A tyrosine on a strand of the target, with a proline just before it in the chain, lay among the residues covered by the starting nanobody. The target was a cytoplasmic protein from the Brucella/Ochrobactrum group, or possibly one domain of it. All structures and all changes in binding described here were computed, and none was checked by measurement.

Target sequence: MDIEKLLQEAITKPSDEVLAAAPFLDGWWIIQAGHFLRARGQVDGHPSICDPYVTTSPVMGFNVDEGWMRTRSRYYRIGSPIDLDKLRLVEAIPIQDANHMLERMRLQLRDELDAGRKNRLH

Starting nanobody sequence: QLQLVESGGGLVQAGGSMRLSCAASGSIINDAMGWHRQAPGKQRELVAAIIARFLIYDDSVKGRFTISRDNTKNTVYLQMNSLKVEDTAVYYCARTVFSEFSSKTYWGQGTQVTVSS

Co-folded model of the target and the binder:
């Protein structure tokens, strides 16, 4: 996995061709599972999943207004997020909080990548 | 044990109405619930889903079908109005249970809905 490319893709709207081929994730929400954020939701057009719901690989970034999500594995076209209250899905992370957490995670990965480059120069 | 008991199917004339029910064992409040249908020779397709307060409908049934649930009875419903012959199918209740890293969908046995002209 090219981490530098993945980090760039996590903040960049993909081409229309990439989105047209991507599975569609609707009624989705963000959870924290272990050290990573993942998305859950109703999926259509996933290449390998037969179940109507998916728990994605780690989310790297998303943009609700532009309608896309980049996970470690792929892009998704996204519909509406579920804005859930705490009483029904207590593990759900509000979208704004998820964005801030992903931003911090991407900065941490960038820093680790840069530190690895410095070590290789010695 | 996760059981789903569907009821309410049968024969109805085009333009008529029918209500399907699906009673689940145990609490469904944290689950995704839905209805899917399969006509002979076709793939099973989503009809409607309910996740917390979020509703999803296939375009072919929008405005005609309504999914709802009663969390105190652990039951999900599909109210079908203005039925068409093309709505004829076996209707399956679906319950998706989420764990930390995955999900699993449980299916009912199916109930036949037949819409005659």
């Amino acid at each position: 996995m090219d981490i530098e490319k993945l980090l760039q893709e996590a903040i960049t709207k993909p081409s229309d061709e990439v989105l047209a081929a991507a599975p569609f994730l609707d009624g989705w929400w963000i959870i924290q599972a272990g050290h990573f954020l993942r998305a859950r939701g109703q999926v259509d057009g996933h290449p390998s999943i037969c179940d109507p719901y998916v728990t994605t690989s780690p989310v790297m970034g998303f943009n609700v207004d532009e309608g896309w999500m980049r996970t470690r594995s792929r892009y998704y076209r996204i519909g509406s997020p579920i804005d859930l209250d705490k009483l029904r899905l207590v593990e759900a992370i509000p979208i704004q909080d998820a964005n801030h957490m992903l931003e911090r995670m991407r900065l941490q990965l960038r820093d680790e990548l840069d530190a690895g480059r410095k070590n290789r120069l010695h | 044990q996760l059981q789903l008991v569907e009821s309410g199917g049968g024969l109805v004339q085009a333009g008529g109405s029918m209500r399907l029910s699906c009673a689940a064992s145990g609490s469904i409040i944290n689950d995704a619930m839905g209805w899917h249908r399969q006509a002979p020779g076709k793939q099973r397709e989503l009809v409607a889903a309910i996740i917390a307060r979020f509703l999803i409908y296939d375009d072919s049934v929008k405005g005609r079908f309504t999914i709802s649930r009663d969390n105190t009875k652990n039951t999900v419903y599909l109210q079908m109005n203005s039925l068409k012959v093309e709505d004829t199918a076996v209707y399956y209740c679906a319950r998706t249970v989420f764990s930390e890293f995955s999900s699993k969908t449980y299916w009912g046995q199916g109930t036949q809905v037949t819409v005659s002209s």

Residues were numbered sequentially along each chain, without an antibody scheme. That tyrosine, target Tyr53, met binder Ala32 from CDR1, Ile51 from CDR2, and Thr96 and Phe98 from CDR3. The CDR3 backbone formed hydrogen bonds with target Arg40 and Asp51, while the binder's framework residues His36 and Trp107 rested against target Pro52. Each variant was built on the running best, initially this design, and compared with it.

The replacement Asn30Val, in CDR1, made predicted affinity fall sharply. Asn30 had only grazed target Arg88 and Leu89, and the variant could not be placed reliably on the target. Such faint contacts did not explain the loss, although a branched, nonpolar valine may have disfavored a loop shape that asparagine allowed.

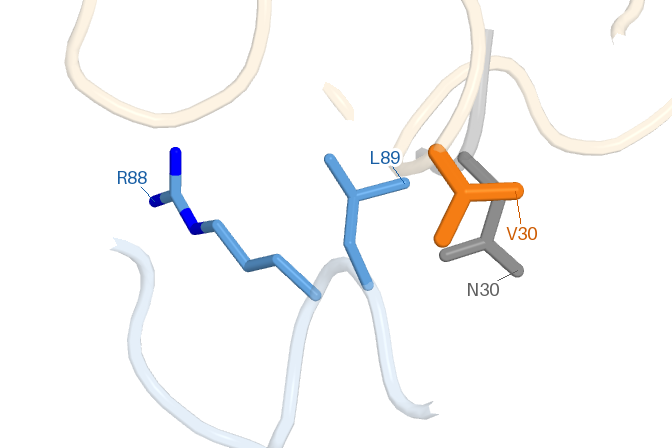
Asn30Val laid onto the earlier design's pose near target Arg88 and Leu89, with the old side chain gray, the new one orange and target residues blue. Each close-up shows one of several predicted models, with close polar atoms joined by dashes; only those that persist from model to model count as bonds in the text.

With Thr96Lys, in CDR3, predicted affinity fell steeply. Thr96 had lain against target Tyr53, whereas the lysine variant gave no dependable model of the complex. A long, charged side chain was probably hard to accommodate where a compact threonine had met the ring.

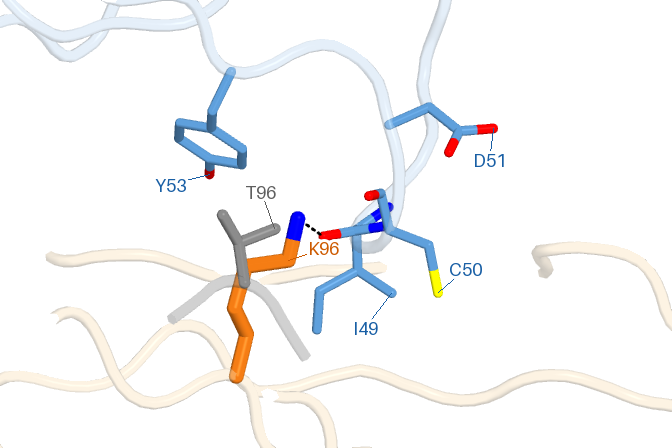
Thr96Lys beside target Ile49, Cys50, Asp51 and Tyr53.

A variant combining Thr96Asp, Glu100Arg and Phe101Arg in CDR3 lowered predicted affinity. In the starting design, Thr96 had touched target Tyr53, Glu100 and Phe101 had both met target Ala33, and the Glu100 backbone had bonded to target Arg40. The new contacts were uncertain. Added arginines might have been repelled by target Arg40, or aspartate might have been costly to bury, but no single replacement could be blamed.

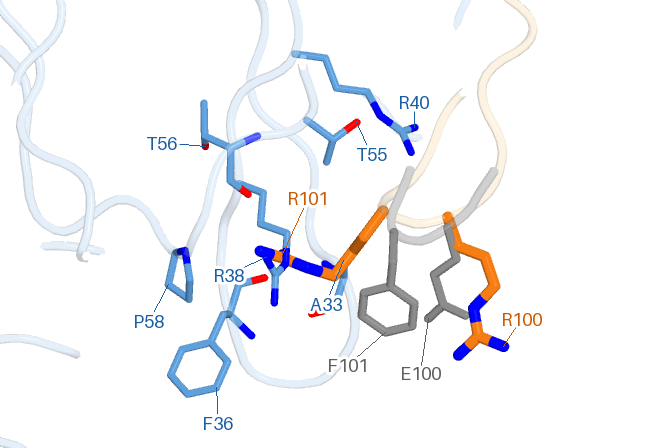
Glu100Arg and Phe101Arg laid onto the earlier design's pose near target Ala33, Arg38 and Arg40.

Ser103Asn, also in CDR3, raised predicted affinity. Serine had scarcely reached target Asp51, Tyr53 and Thr55. Asparagine formed hydrogen bonds with target Asp51 and Thr55 and with the backbone of Tyr53 and Thr55, and it packed against Tyr53 and Val54. Its amide extends farther than a serine hydroxyl and offers separate donor and acceptor groups, which apparently suited the available backbone of this strand. The variant became the running best.

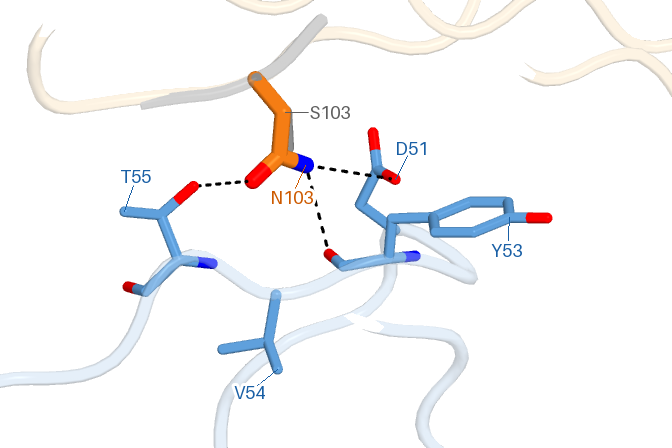
Ser103Asn with target Asp51, Tyr53, Val54 and Thr55.

When Arg53Lys in CDR2 was combined with Glu100Asp and Ser102Gly in CDR3, predicted affinity fell a long way. Binder Arg53 had leaned on target Lys86, and the backbones of Glu100 and Ser102 had bonded to target Arg40. No trustworthy arrangement emerged for the variant. Since charges were conserved, shorter side chains or a loop loosened by glycine were plausible causes, though their effects were not separated.

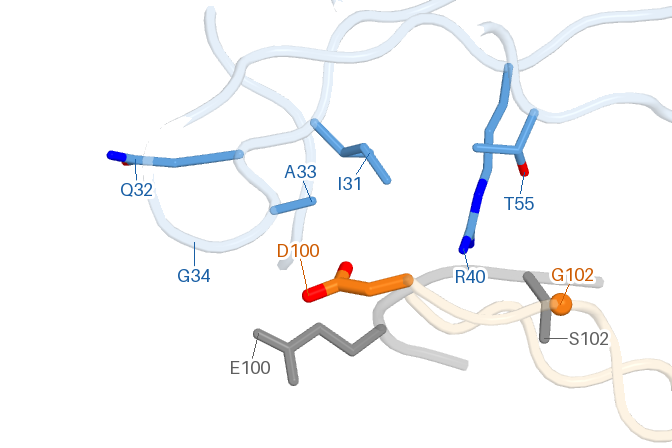
Glu100Asp and Ser102Gly near target Ala33, Gly34, Arg40 and Thr55.

Predicted affinity stayed about level with the CDR3 replacement Ser99Asp. Both serine and aspartate bonded to target Arg40 through the backbone, which may explain why the side chain mattered little. A negative charge near that arginine brought no evident benefit, and Ser99 was retained.

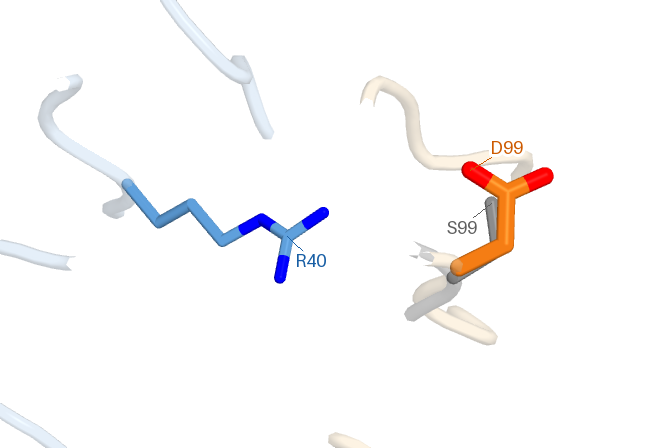
Ser99Asp beside target Arg40.

At the neighboring position, Phe98Asn caused a large fall in predicted affinity. The phenylalanine had packed against target Trp29, Arg40 and Tyr53, and without it the binder had no well-defined placement. A phenyl ring can fit against both aromatic rings and the flat face of an arginine, and a small polar amide was presumably a poor substitute for that surface.

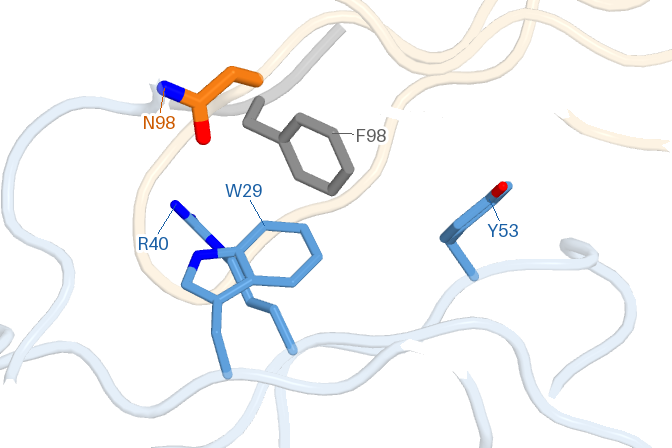
Phe98Asn laid onto the earlier design's pose among target Trp29, Arg40 and Tyr53.

In CDR2, Phe54Tyr brought a rise in predicted affinity. Phenylalanine had contacted target Gly27 and Ile82, while tyrosine lay against Ile82 and Asp83. Elsewhere, binder Leu46 lost its contact with target Gln42, and the Glu100 backbone lost its bond to target Arg40. A ring with a polar tip may have suited this partly charged target loop, but the hydroxyl showed no hydrogen bond, so the contacts explained the gain only in part. Tyr54 was carried forward with Asn103.

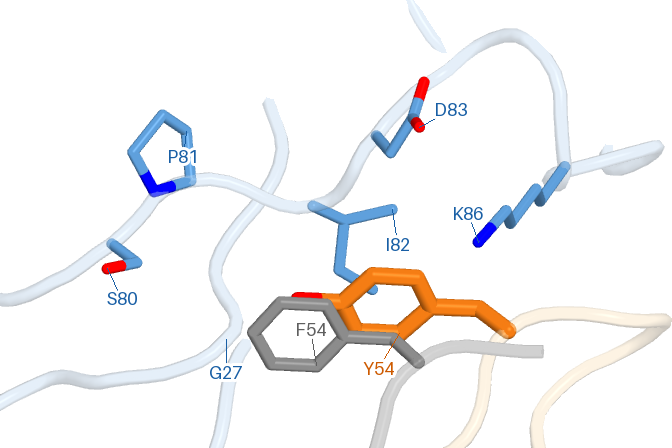
Phe54Tyr with target Gly27, Ser80, Ile82 and Asp83.

The CDR1 replacement Ala32Ile sent predicted affinity sharply down. The alanine methyl group had sat directly against target Tyr53, and the isoleucine variant could not be positioned with confidence. Although the side chain remained nonpolar, there was probably too little room for its added bulk.

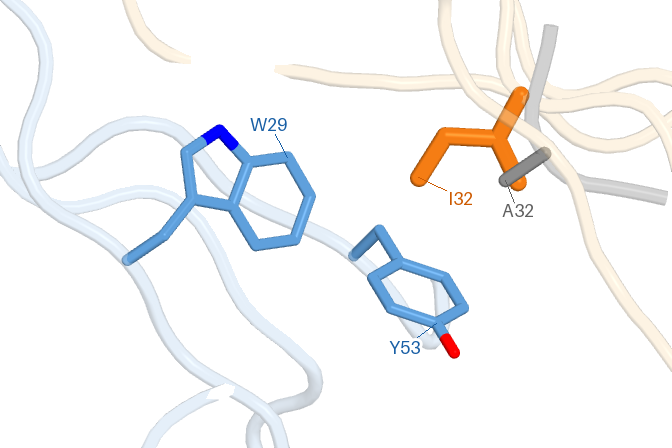
Ala32Ile beside target Trp29 and Tyr53.

Ile29Ser in CDR1, made together with Ile51Met and Arg53Glu in CDR2, reduced predicted affinity. Binder position 29 had no persistent target contact in either form. Ile51 had touched target Trp29 and Tyr53, but methionine kept only Trp29. Glu53 still lay against target Lys86, yet lacked the backbone-to-backbone hydrogen bond that Arg53 had made with it. These losses may have contributed, as may an indirect effect of serine on CDR1.

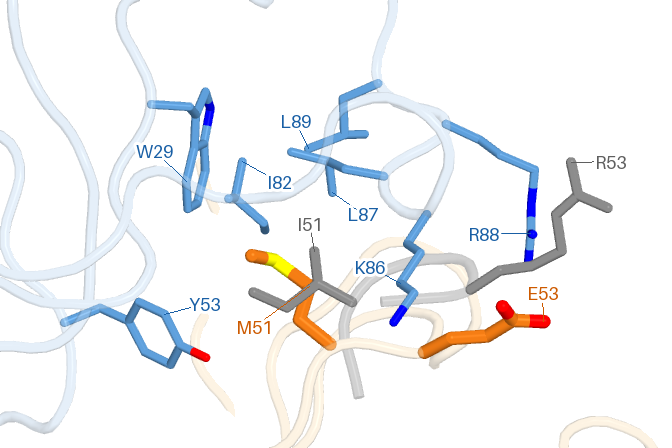
Ile51Met and Arg53Glu near target Trp29, Tyr53 and Lys86.

When Ile51Met was made alone, predicted affinity fell. Methionine stayed against target Trp29 but exchanged target Tyr53 for Leu89, and binder Arg53 lost its backbone bond to target Lys86. In this setting, the longer and more flexible side chain seemed to shift CDR2 without making up for the contacts it gave away.

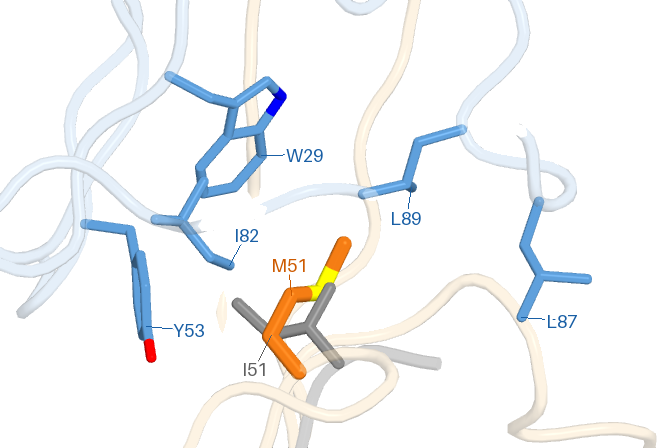
Ile51Met among target Trp29, Tyr53, Ile82, Leu87 and Leu89.

Arg53Trp, in the same loop, led to a fall in predicted affinity. Arginine had packed against target Lys86 and bonded to it backbone to backbone. Tryptophan still had a hydrogen bond to the Lys86 backbone and touched both Lys86 and Leu87, but the pairing of the two backbones was gone, as was the contact of binder Ile56 with target Gln42. The large ring may have gained local contact at the expense of the loop's overall fit.

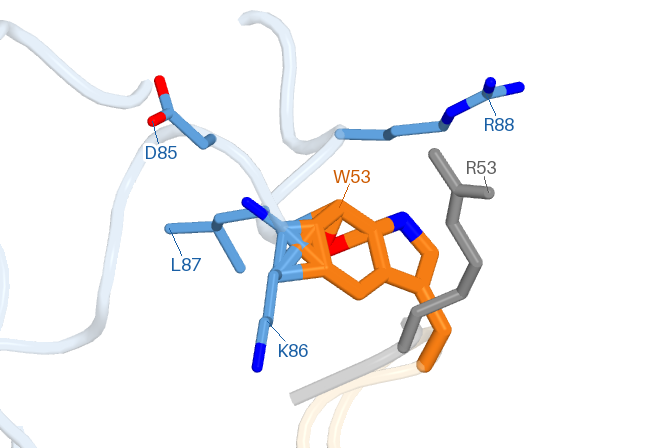
Arg53Trp beside target Asp85, Lys86, Leu87 and Arg88.

With Ile51Met, Arg53Glu and Leu55Pro together in CDR2, predicted affinity rose. Where Ile51 had met target Trp29 and Tyr53, Met51 reached a hydrophobic group formed by Trp29, Ile82 and Leu89. Glu53 gave up the backbone bond to target Lys86 and only brushed that residue, and binder position 55 made no lasting contact as either leucine or proline. Binder Leu46, Ala49 and Ile56 gained contacts with target Gln42, Tyr53 and Asp26, respectively, while Glu100 lost its contact with target Ala33 and its bond to the Gly34 backbone.

Methionine had been unfavorable alone, and so had the methionine and glutamate pair when accompanied by Ile29Ser. This suggested that proline, by restricting the backbone, helped CDR2 settle in a way that suited them, although Leu55Pro was never examined alone. All three replacements entered the running best.

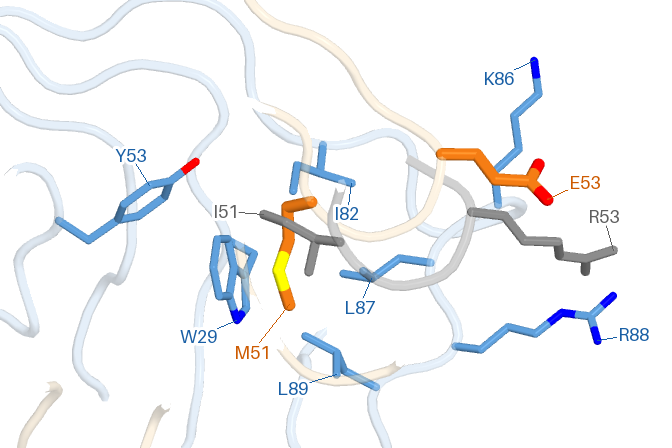
Ile51Met and Arg53Glu with target Trp29, Tyr53, Ile82, Lys86 and Leu89.

Tyr54Leu, in CDR2, produced a steep fall in predicted affinity. In the running best, the tyrosine had rested on target Gly27 and Ile82, while the leucine variant yielded no reliable binding geometry. Because phenylalanine had also supported a complex, this surface appeared to favor a flat aromatic ring over a branched aliphatic group.

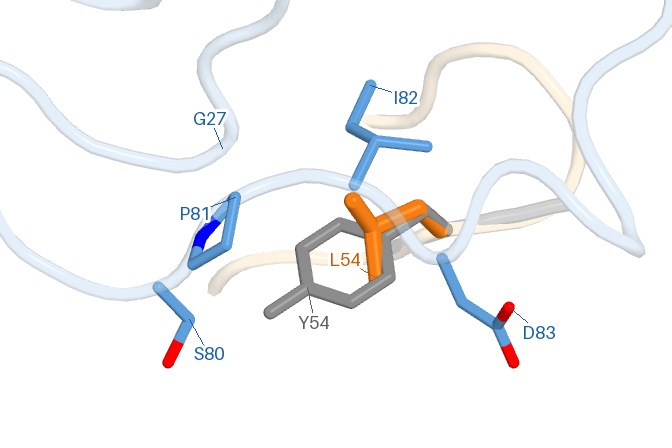
Tyr54Leu laid onto the earlier design's pose near target Gly27, Ile82 and Asp83.

Asn103Ser restored the original CDR3 residue, and predicted affinity fell. Asparagine had bonded to target Thr55 and the backbone of Tyr53 and Thr55, and had packed against Tyr53 and Val54. Serine made only glancing contact with target Asp51 and Tyr53. The reversal supported the view that the amide's reach remained useful after CDR2 had changed, and Asn103 was kept.

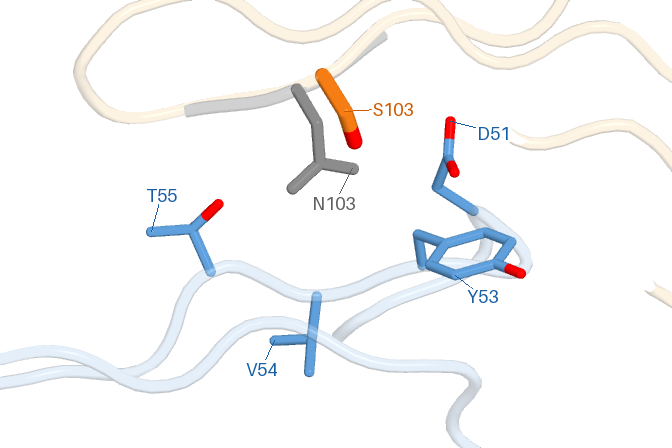
Asn103Ser with target Asp51, Tyr53, Val54 and Thr55.

After the CDR3 replacement Phe101Ser, predicted affinity declined. Phenylalanine had covered target Ala33 and Gly34, whereas serine touched target Arg38 instead. Such small target residues let a ring approach the backbone closely, and serine probably could not replace that broad nonpolar contact. Phe101 was retained.

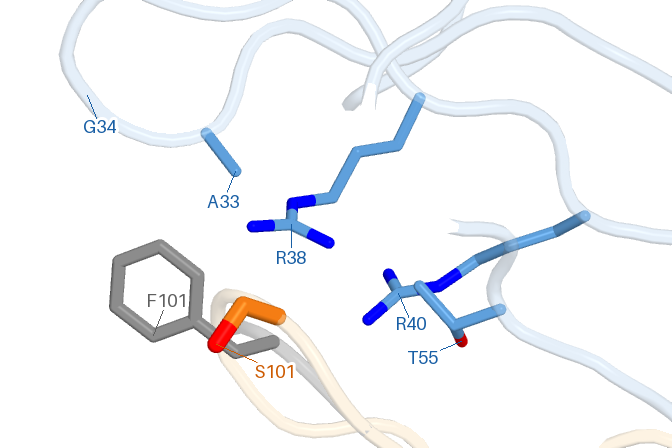
Phe101Ser near target Ala33, Gly34, Arg38 and Arg40.

The best design overall carried Ile51Met, Arg53Glu, Phe54Tyr, Leu55Pro and Ser103Asn. Its predicted affinity was far above that of the starting nanobody, and its interface was modelled with confidence.

Final nanobody sequence: QLQLVESGGGLVQAGGSMRLSCAASGSIINDAMGWHRQAPGKQRELVAAIMAEYPIYDDSVKGRFTISRDNTKNTVYLQMNSLKVEDTAVYYCARTVFSEFSNKTYWGQGTQVTVSS

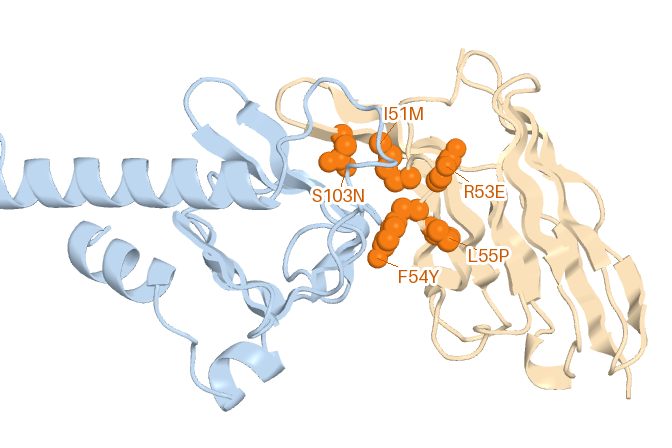
The whole final complex, with the target pale blue, the binder pale orange and the side chains that differ from the start shown as orange spheres.

Taken together, the predictions favored a binder that fitted closely around target Tyr53 and Trp29, with a small alanine at binder position 32, a compact threonine at 96 and an aromatic ring at 98. They favored asparagine at 103 to bond with the target strand from Tyr53 to Thr55, phenylalanine at 101 over target Ala33 and Gly34, and an aromatic residue at 54, preferably tyrosine, against target Ile82. The best design also kept the CDR3 backbone bonds to target Arg40, the bonds from Thr105 to target Asp51, and the framework packing around target Pro52. Methionine at binder position 51 was favored only in company with Glu53 and Pro55.

The predictions disfavored added bulk at binder position 32, lysine at 96, valine at 30, tryptophan at 53 and removal of the ring at 54, 98 or 101. They also went against the combined replacements that put arginines or a glycine into the stretch of CDR3 facing target Arg40, while an added negative charge at 99 offered no advantage.